Researcher: The target is a putative pre-16S rRNA nuclease from Gammaproteobacteria: MPNTAKPRLIMAFDFGSKRHGAALGNELTRTVNPLTEIPAKDGIPAWEILDKLIKEWQPDAFVVGLPLDEDLAETPLSLRARKFARRLFGRYGKACYGMNERGSTRVAKEIVKRQGGHKGNFSQDPVDRLAAAVILDEWLQLNPKGDSVYLKQIAGPNFIKN

The starting binder is: SPFTIVREGGEPLILTPDYIESLSIEELRELLKDPRVVQAAKELAAAVNDPKTLRDMLKKFEEVGENSGEIIAAIRKRLAEVEQ

The two are predicted to dock like this:
Amino acid sequence: MPNTAKPRLIMAFDFGSKRHGAALGNELTRTVNPLTEIPAKDGIPAWEILDKLIKEWQPDAFVVGLPLDEDLAETPLSLRARKFARRLFGRYGKACYGMNERGSTRVAKEIVKRQGGHKGNFSQDPVDRLAAAVILDEWLQLNPKGDSVYLKQIAGPNFIKN
Amino acid sequence: SPFTIVREGGEPLILTPDYIESLSIEELRELLKDPRVVQAAKELAAAVNDPKTLRDMLKKFEEVGENSGEIIAAIRKRLAEVEQ
């Protein structure tokens, strides 16, 4: 059977009170690219900026990083990230998946340093933009065949609270 | 600056214009044997806005030759976009 469906584009967010990092990934190619940051006020994004981004890329689904604690328990920030996911579903009608992002900024820094080799940091890219991209890369790793039905929605048409 | 994350051999690789410039021609040629890296380089090229960076990338991929054709096309397309 040929795959006649378009590859899904996934937009991921590194949720924050004052801004959201963003990244875009393709489930077929498994590549991830950064997007512009979204300003936020008390965790509520600048909707006009986000609307333009969604219109441009037309993502098929969202991933929202969940800053859980070391015991994988919710934090005040992770609860706000879950609320952001519900807002995304309410506004755009697309499924939202969660990704445990514990320490994603630190992981991003470690990758940059490792790749920079013997000279240390060879990139000037903002680490915050890397955090959203790392979240999405890790989420794609959990679904290597591009089938997201096995990943739990945190908001969306098939959300089931357990 | 633009970057593209791609997994090569299970490990994440952050592809940037600076990283590409830091590689020898032989190192870059070896990296481009992986079609996932070729795709990532194409996506990176589409995100670069600086014409000088694009021209430096173009020269390097032209020197590599092998597996570079789609990347070269992407760079030339992007040059046309940013110089209009």

Modeller: All structures and outcomes here are computed predictions, not measurements.

Researcher: The first step is p.Phe3Met + p.Thr4Ile. Binder Phe3 rests against target Pro34, Arg129, Leu130 and Ala133, while Thr4 touches target Thr31 and hydrogen-bonds to Asn33. What happens?

Modeller: The variant scores far below the start, which remains the running best. Met3 reaches only Pro34 and Leu130, and Ile4 keeps its neighbours but has no hydroxyl to bond with Asn33. Either loss could contribute.

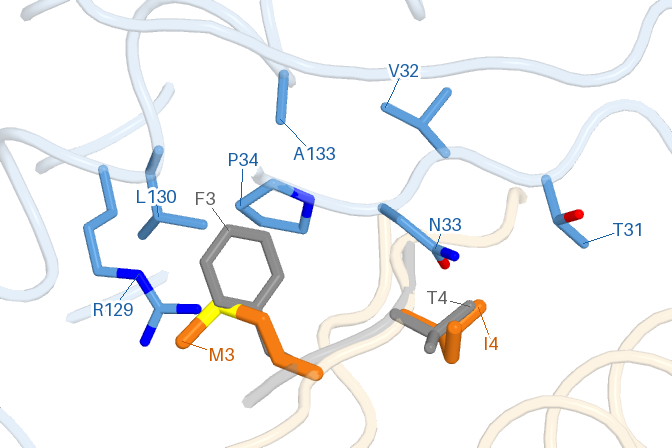
The p.Phe3Met + p.Thr4Ile edits, with old side chains gray, new ones orange, and target residues including Asn33, Pro34 and Leu130 blue. In every panel, a dashed line is a polar contact in that particular model; a bond that most other predictions lack is treated as absent in the text.

Researcher: What about p.Ile5Phe + p.Arg7Val? Binder Ile5 pairs its backbone with target Val32 and contacts Ala133, Val134 and Asp137. Binder Arg7 forms a salt bridge with Asp137 and touches Gln141.

Modeller: Predicted binding is greatly reduced, and no reliable arrangement emerges. Valine cannot form the salt bridge, and phenylalanine may crowd the target helix.

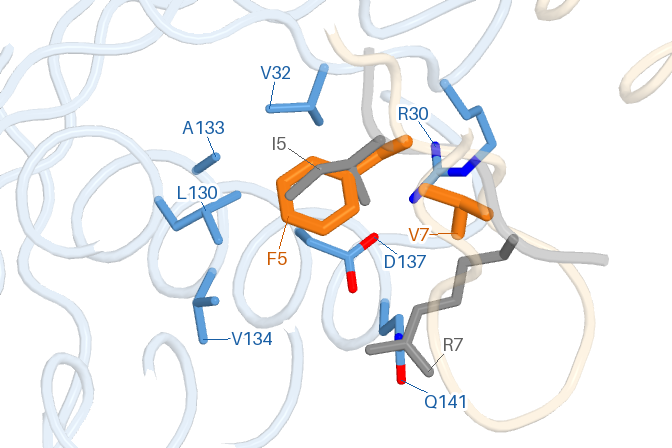
The p.Ile5Phe + p.Arg7Val edits beside target Val32, Ala133 and Asp137.

Researcher: And p.Ser1Thr + p.Tyr19Ile? Binder Ser1 makes a backbone hydrogen bond to target Arg129, and Tyr19 lies against target Gln115.

Modeller: The calculation strongly disfavors the pair and leaves the binder's placement uncertain. Isoleucine may cover Gln115 less well than a broad ring does, though neither edit is isolated.

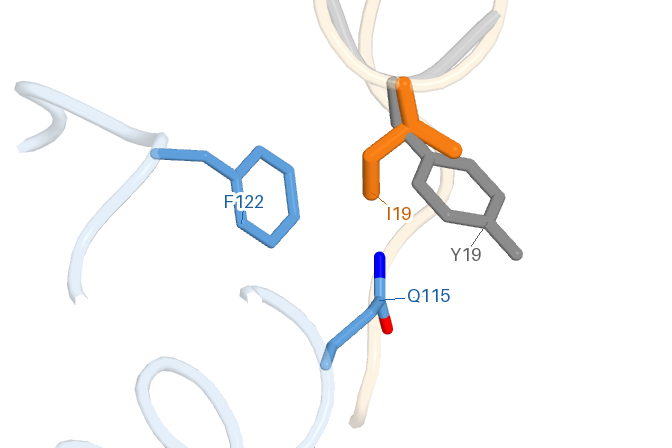
The p.Tyr19Ile edit, overlaid on the earlier pose, near target Gln115 and Phe122.

Researcher: Next is p.Ile14Met + p.Glu43Lys. Binder Ile14 contacts target Ile111 and Leu130, with a backbone hydrogen bond to Gln115. Glu43 hydrogen-bonds to target Thr31 and Asn33.

Modeller: The modelled interaction gets much weaker. Met14 adds contact with target Phe122, but Lys43 loses the hydrogen bonds and sits near target Arg30, suggesting repulsion between positive charges. The binder also shifts, its Phe3 leaving target Arg129 and Leu130.

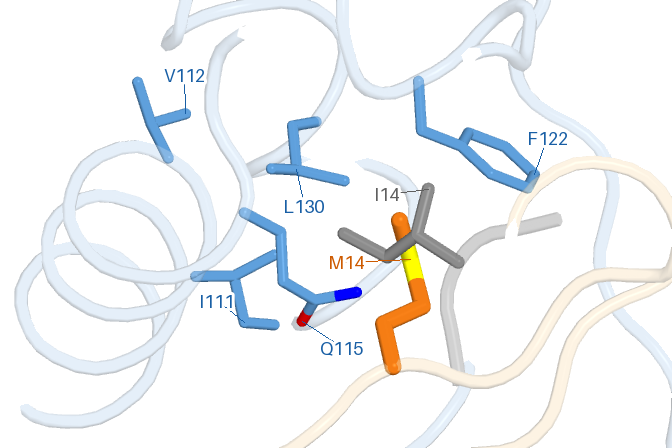
The p.Ile14Met edit among target Ile111, Phe122 and Leu130.

Researcher: How does p.Phe3Pro + p.Glu43Asp fare? It changes the binder's ring beside target Pro34 and Leu130, and its acid bonded to Thr31 and Asn33.

Modeller: It scores far below the running best, with no dependable contacts to inspect. Proline removes the aromatic surface and constrains the backbone, while aspartate keeps the charge but may be too short for those bonds.

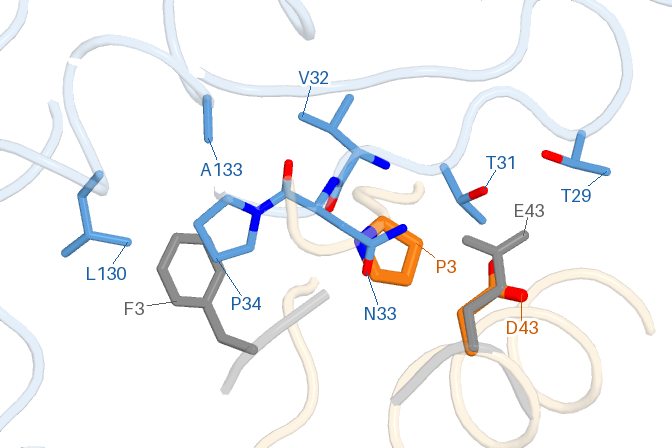
The p.Phe3Pro + p.Glu43Asp edits, overlaid on the earlier pose, near target Thr31, Asn33 and Pro34.

Researcher: What of p.Pro12His + p.Leu13Tyr, in the binder's second strand? Pro12 meets target Ile111, and Leu13 just grazes target Gln115.

Modeller: This is predicted to weaken binding greatly. His12 adds contact with target Val107 and Val134 and hydrogen bonds to Arg114 and Asp137, while Tyr13 lies against target Arg114 and Gln115. However, the binder shifts and its Phe3 loses target Arg129, Leu130 and Ala133, which may outweigh the local gains.

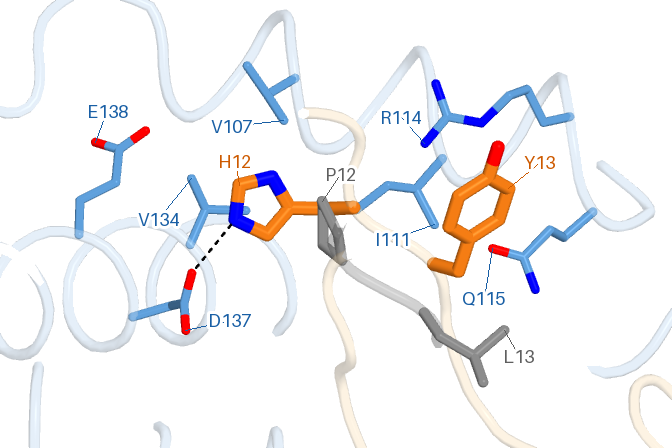
The p.Pro12His + p.Leu13Tyr edits beside target Ile111, Arg114, Gln115 and Asp137.

Researcher: And p.Ile14Leu + p.Asp18Glu? Binder Ile14 sits against target Ile111 and Leu130, while Asp18, in the binder's first helix, has no steady partner.

Modeller: Predicted binding is improved, and this becomes the running best. Leu14 keeps those contacts and the backbone bond to target Gln115, and also reaches Phe122. Glu18 touches target Gly120, and binder Ser22 gains a hydrogen bond to target His118. Leucine's branching may suit this hydrophobic patch better, but either edit could be responsible.

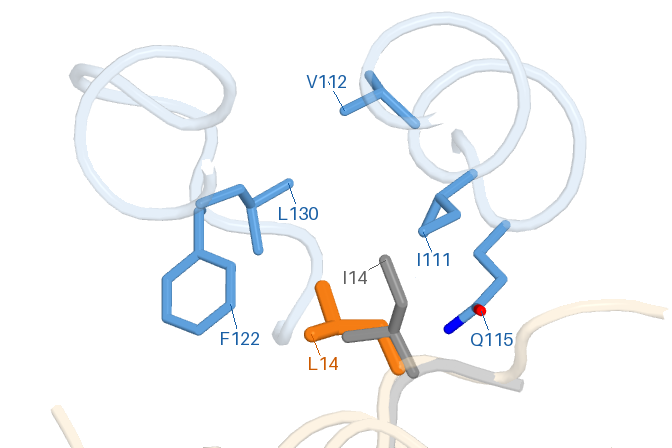
The p.Ile14Leu edit among target Ile111, Phe122 and Leu130.

Researcher: Next is p.Ile5Leu + p.Ser22Asn. Binder Ile5 contacts target Val32, Ala133, Val134 and Asp137, and Ser22 has that bond to His118.

Modeller: The calculation favors the pair, so both edits carry forward. Leu5 keeps the same partners, and Asn22 trades His118 for contact with target Lys119. Binder Arg7 gains packing against Asp137, while binder Glu11 loses a salt bridge to target Arg114. Leucine may fit more comfortably, but the contacts do not clearly explain the gain.

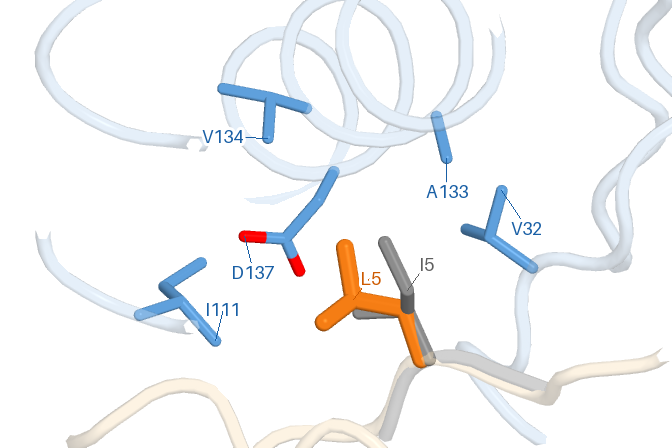
The p.Ile5Leu edit beside target Val32, Ala133, Val134 and Asp137.

Researcher: What happens with p.Leu14Gln + p.Tyr19Phe? Binder Leu14 nestles among target Ile111, Phe122 and Leu130, and Tyr19 touches target Gln115.

Modeller: The modelled interaction becomes far weaker, and its geometry is unresolved. A polar amide probably suits that hydrophobic patch poorly, although losing the tyrosine hydroxyl could also matter.

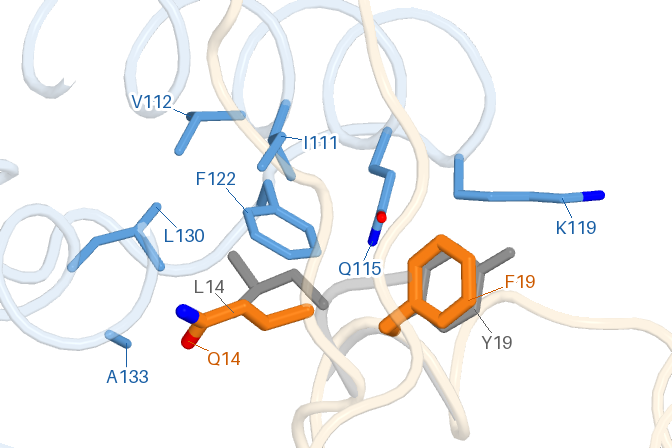
The p.Leu14Gln + p.Tyr19Phe edits, overlaid on the earlier pose, near target Ile111, Gln115 and Phe122.

Researcher: And p.Phe3Trp + p.Tyr19Arg? Binder Phe3 covers target Pro34, Arg129, Leu130 and Ala133, with Tyr19 still against target Gln115.

Modeller: It scores below the running best. Trp3 keeps those partners and adds target Asn33, and Arg19 hydrogen-bonds to Gln115. But binder Ser1 loses its bond to Arg129, and binder Pro12 switches its backbone bond from target Arg114 to Gln115. Accommodating the new side chains may disturb the nearby backbone.

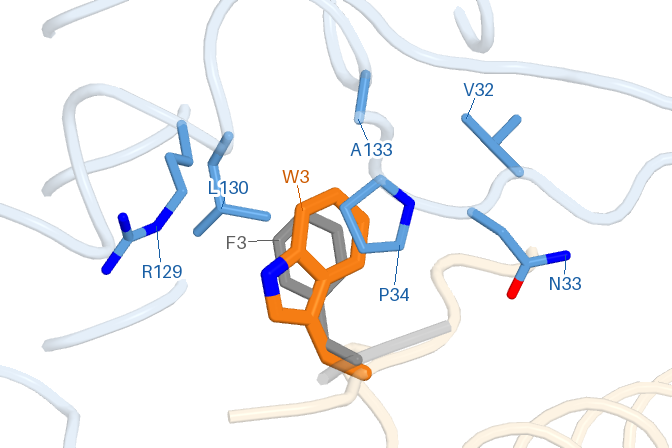
The p.Phe3Trp edit beside target Asn33, Pro34, Arg129 and Leu130.

Researcher: How about p.Thr4Val + p.Leu14Pro? Binder Thr4 hydrogen-bonds to target Asn33, and Leu14 occupies the hydrophobic patch, its backbone bonded to target Gln115.

Modeller: Predicted binding is sharply reduced, with no trustworthy placement. Valine resembles threonine in shape but lacks its hydroxyl. Proline has no backbone amide hydrogen and may distort the strand.

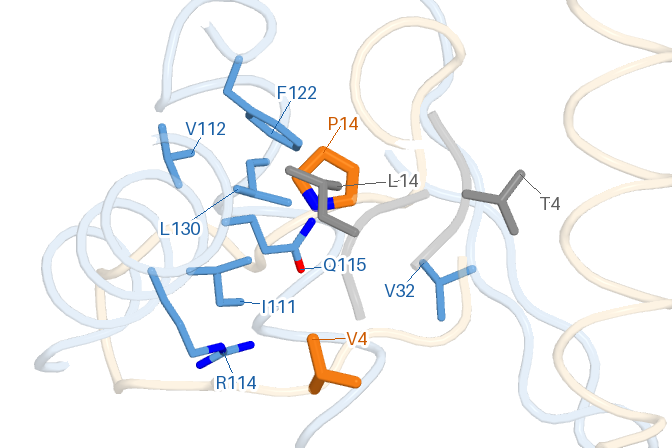
The p.Thr4Val + p.Leu14Pro edits, overlaid on the earlier pose, near target Val32, Ile111 and Gln115.

Researcher: What of p.Glu8Tyr + p.Asn22Ser? Glu8, in the binder's first strand, has no steady target contact, and Asn22 touches target Lys119.

Modeller: This is predicted to strengthen binding and becomes the running best. Neither Tyr8 nor the restored Ser22 touches the target consistently, so the contacts leave the gain unexplained.

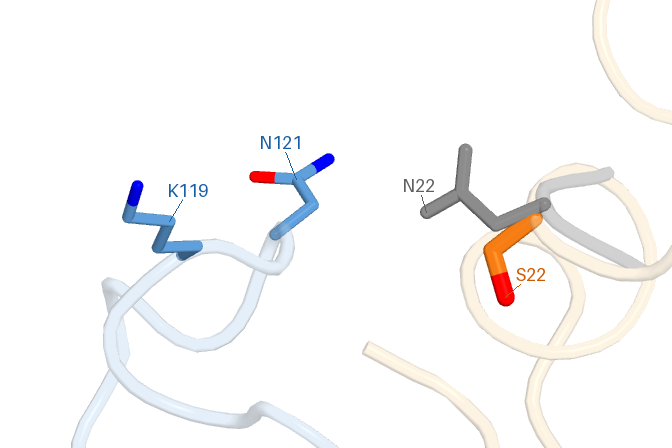
The p.Asn22Ser edit near target Lys119 and Asn121.

Researcher: Next is p.Val6Lys + p.Leu14Val. Binder Val6 rests on target Thr31, and Leu14 on target Ile111, Phe122 and Leu130.

Modeller: The pair is heavily disfavored by the calculation, and its contacts are uncertain. Valine may be too short to span the patch, and lysine may bring unwelcome positive charge near target Arg30.

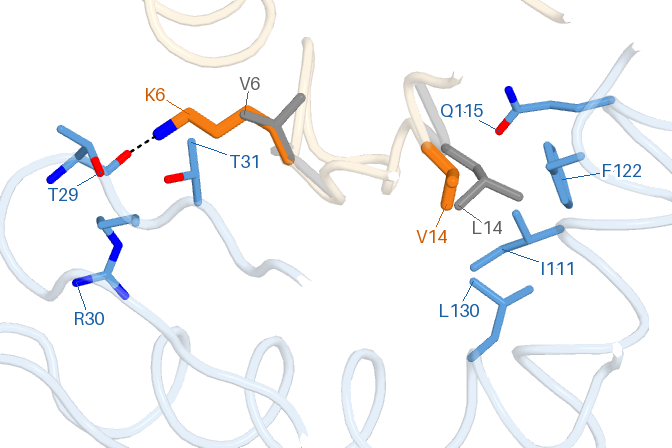
The p.Val6Lys + p.Leu14Val edits with target Arg30, Thr31, Ile111 and Phe122.

Researcher: And p.Glu11His + p.Pro12Leu? Binder Glu11 has no steady partner now, while Pro12 touches target Ile111 and makes a backbone bond to Arg114.

Modeller: The variant scores far below the running best. His11 makes no lasting contact. Leu12 keeps Ile111 and reaches target Asp137, but the Arg114 bond disappears and binder Leu5 loses Asp137. As with histidine here, a larger, more flexible residue may unsettle what proline holds in place.

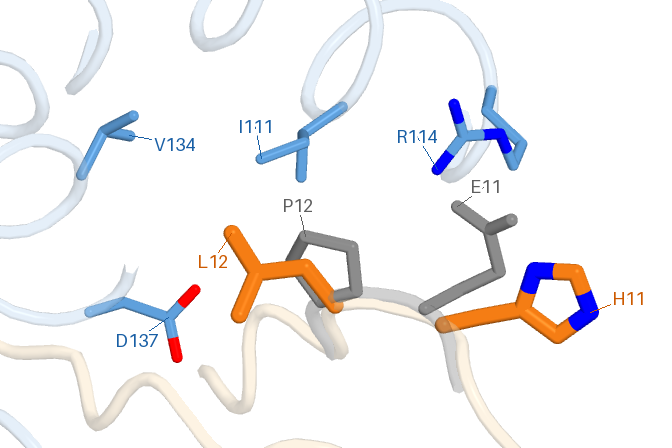
The p.Glu11His + p.Pro12Leu edits beside target Ile111, Arg114 and Asp137.

Researcher: How does p.Thr4Tyr + p.Val6Lys fare? Both original binder residues touch target Thr31, and Thr4 also bonds to target Asn33.

Modeller: The modelled interaction gets much weaker, and the binder cannot be placed reliably. Tyrosine may be too bulky beside the target strand. Lys6 is again part of a disfavored pair, but its own effect is unknown.

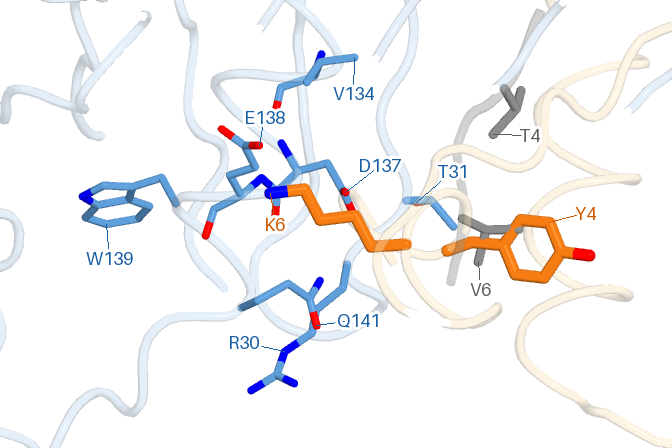
The p.Thr4Tyr + p.Val6Lys edits, overlaid on the earlier pose, near target Arg30, Thr31 and Asp137.

Researcher: Which design is best overall?

Modeller: The one carrying p.Ile5Leu + p.Glu8Tyr + p.Ile14Leu + p.Asp18Glu, which scores far above the start and has a confidently predicted interface: SPFTLVRYGGEPLLLTPEYIESLSIEELRELLKDPRVVQAAKELAAAVNDPKTLRDMLKKFEEVGENSGEIIAAIRKRLAEVEQ

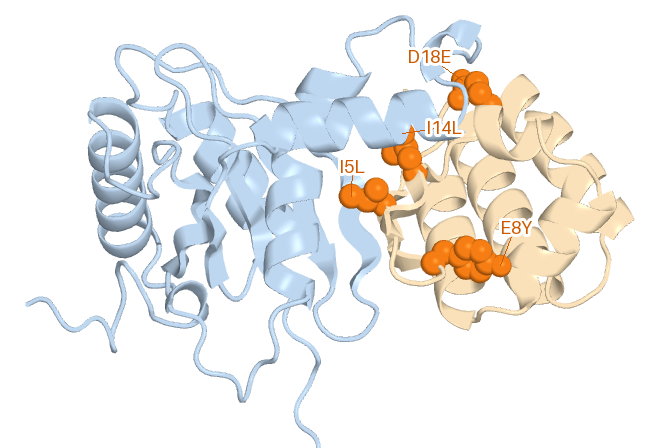
The final complex, with the target pale blue, the binder pale orange, and side chains differing from the start as orange spheres.

Researcher: What does this target want from a binder?

Modeller: The predictions favor a binder strand paired with target Val32 and supported by well-fitted hydrophobic side chains. That means Phe3 against target Pro34 and Leu130, Leu5 against target Ala133 and Val134, and, in the next strand, Leu14 across target Ile111, Phe122 and Leu130. Binder Pro12 and Leu14 also supply backbone bonds to target Arg114 and Gln115.

Around these, they favor the binder's small Thr4 and Val6 against target Thr31, its Thr4 hydroxyl and acidic Glu43 bonded to target Asn33, its positive Arg7 opposite target Asp137, and its aromatic Tyr19 against target Gln115.

They argue against polar, shorter or proline residues at binder position 14, lysine near target Arg30, replacing binder Phe3 or Pro12, and adding contacts at the expense of existing ones. Because the edits come in pairs, each single-position preference remains an inference.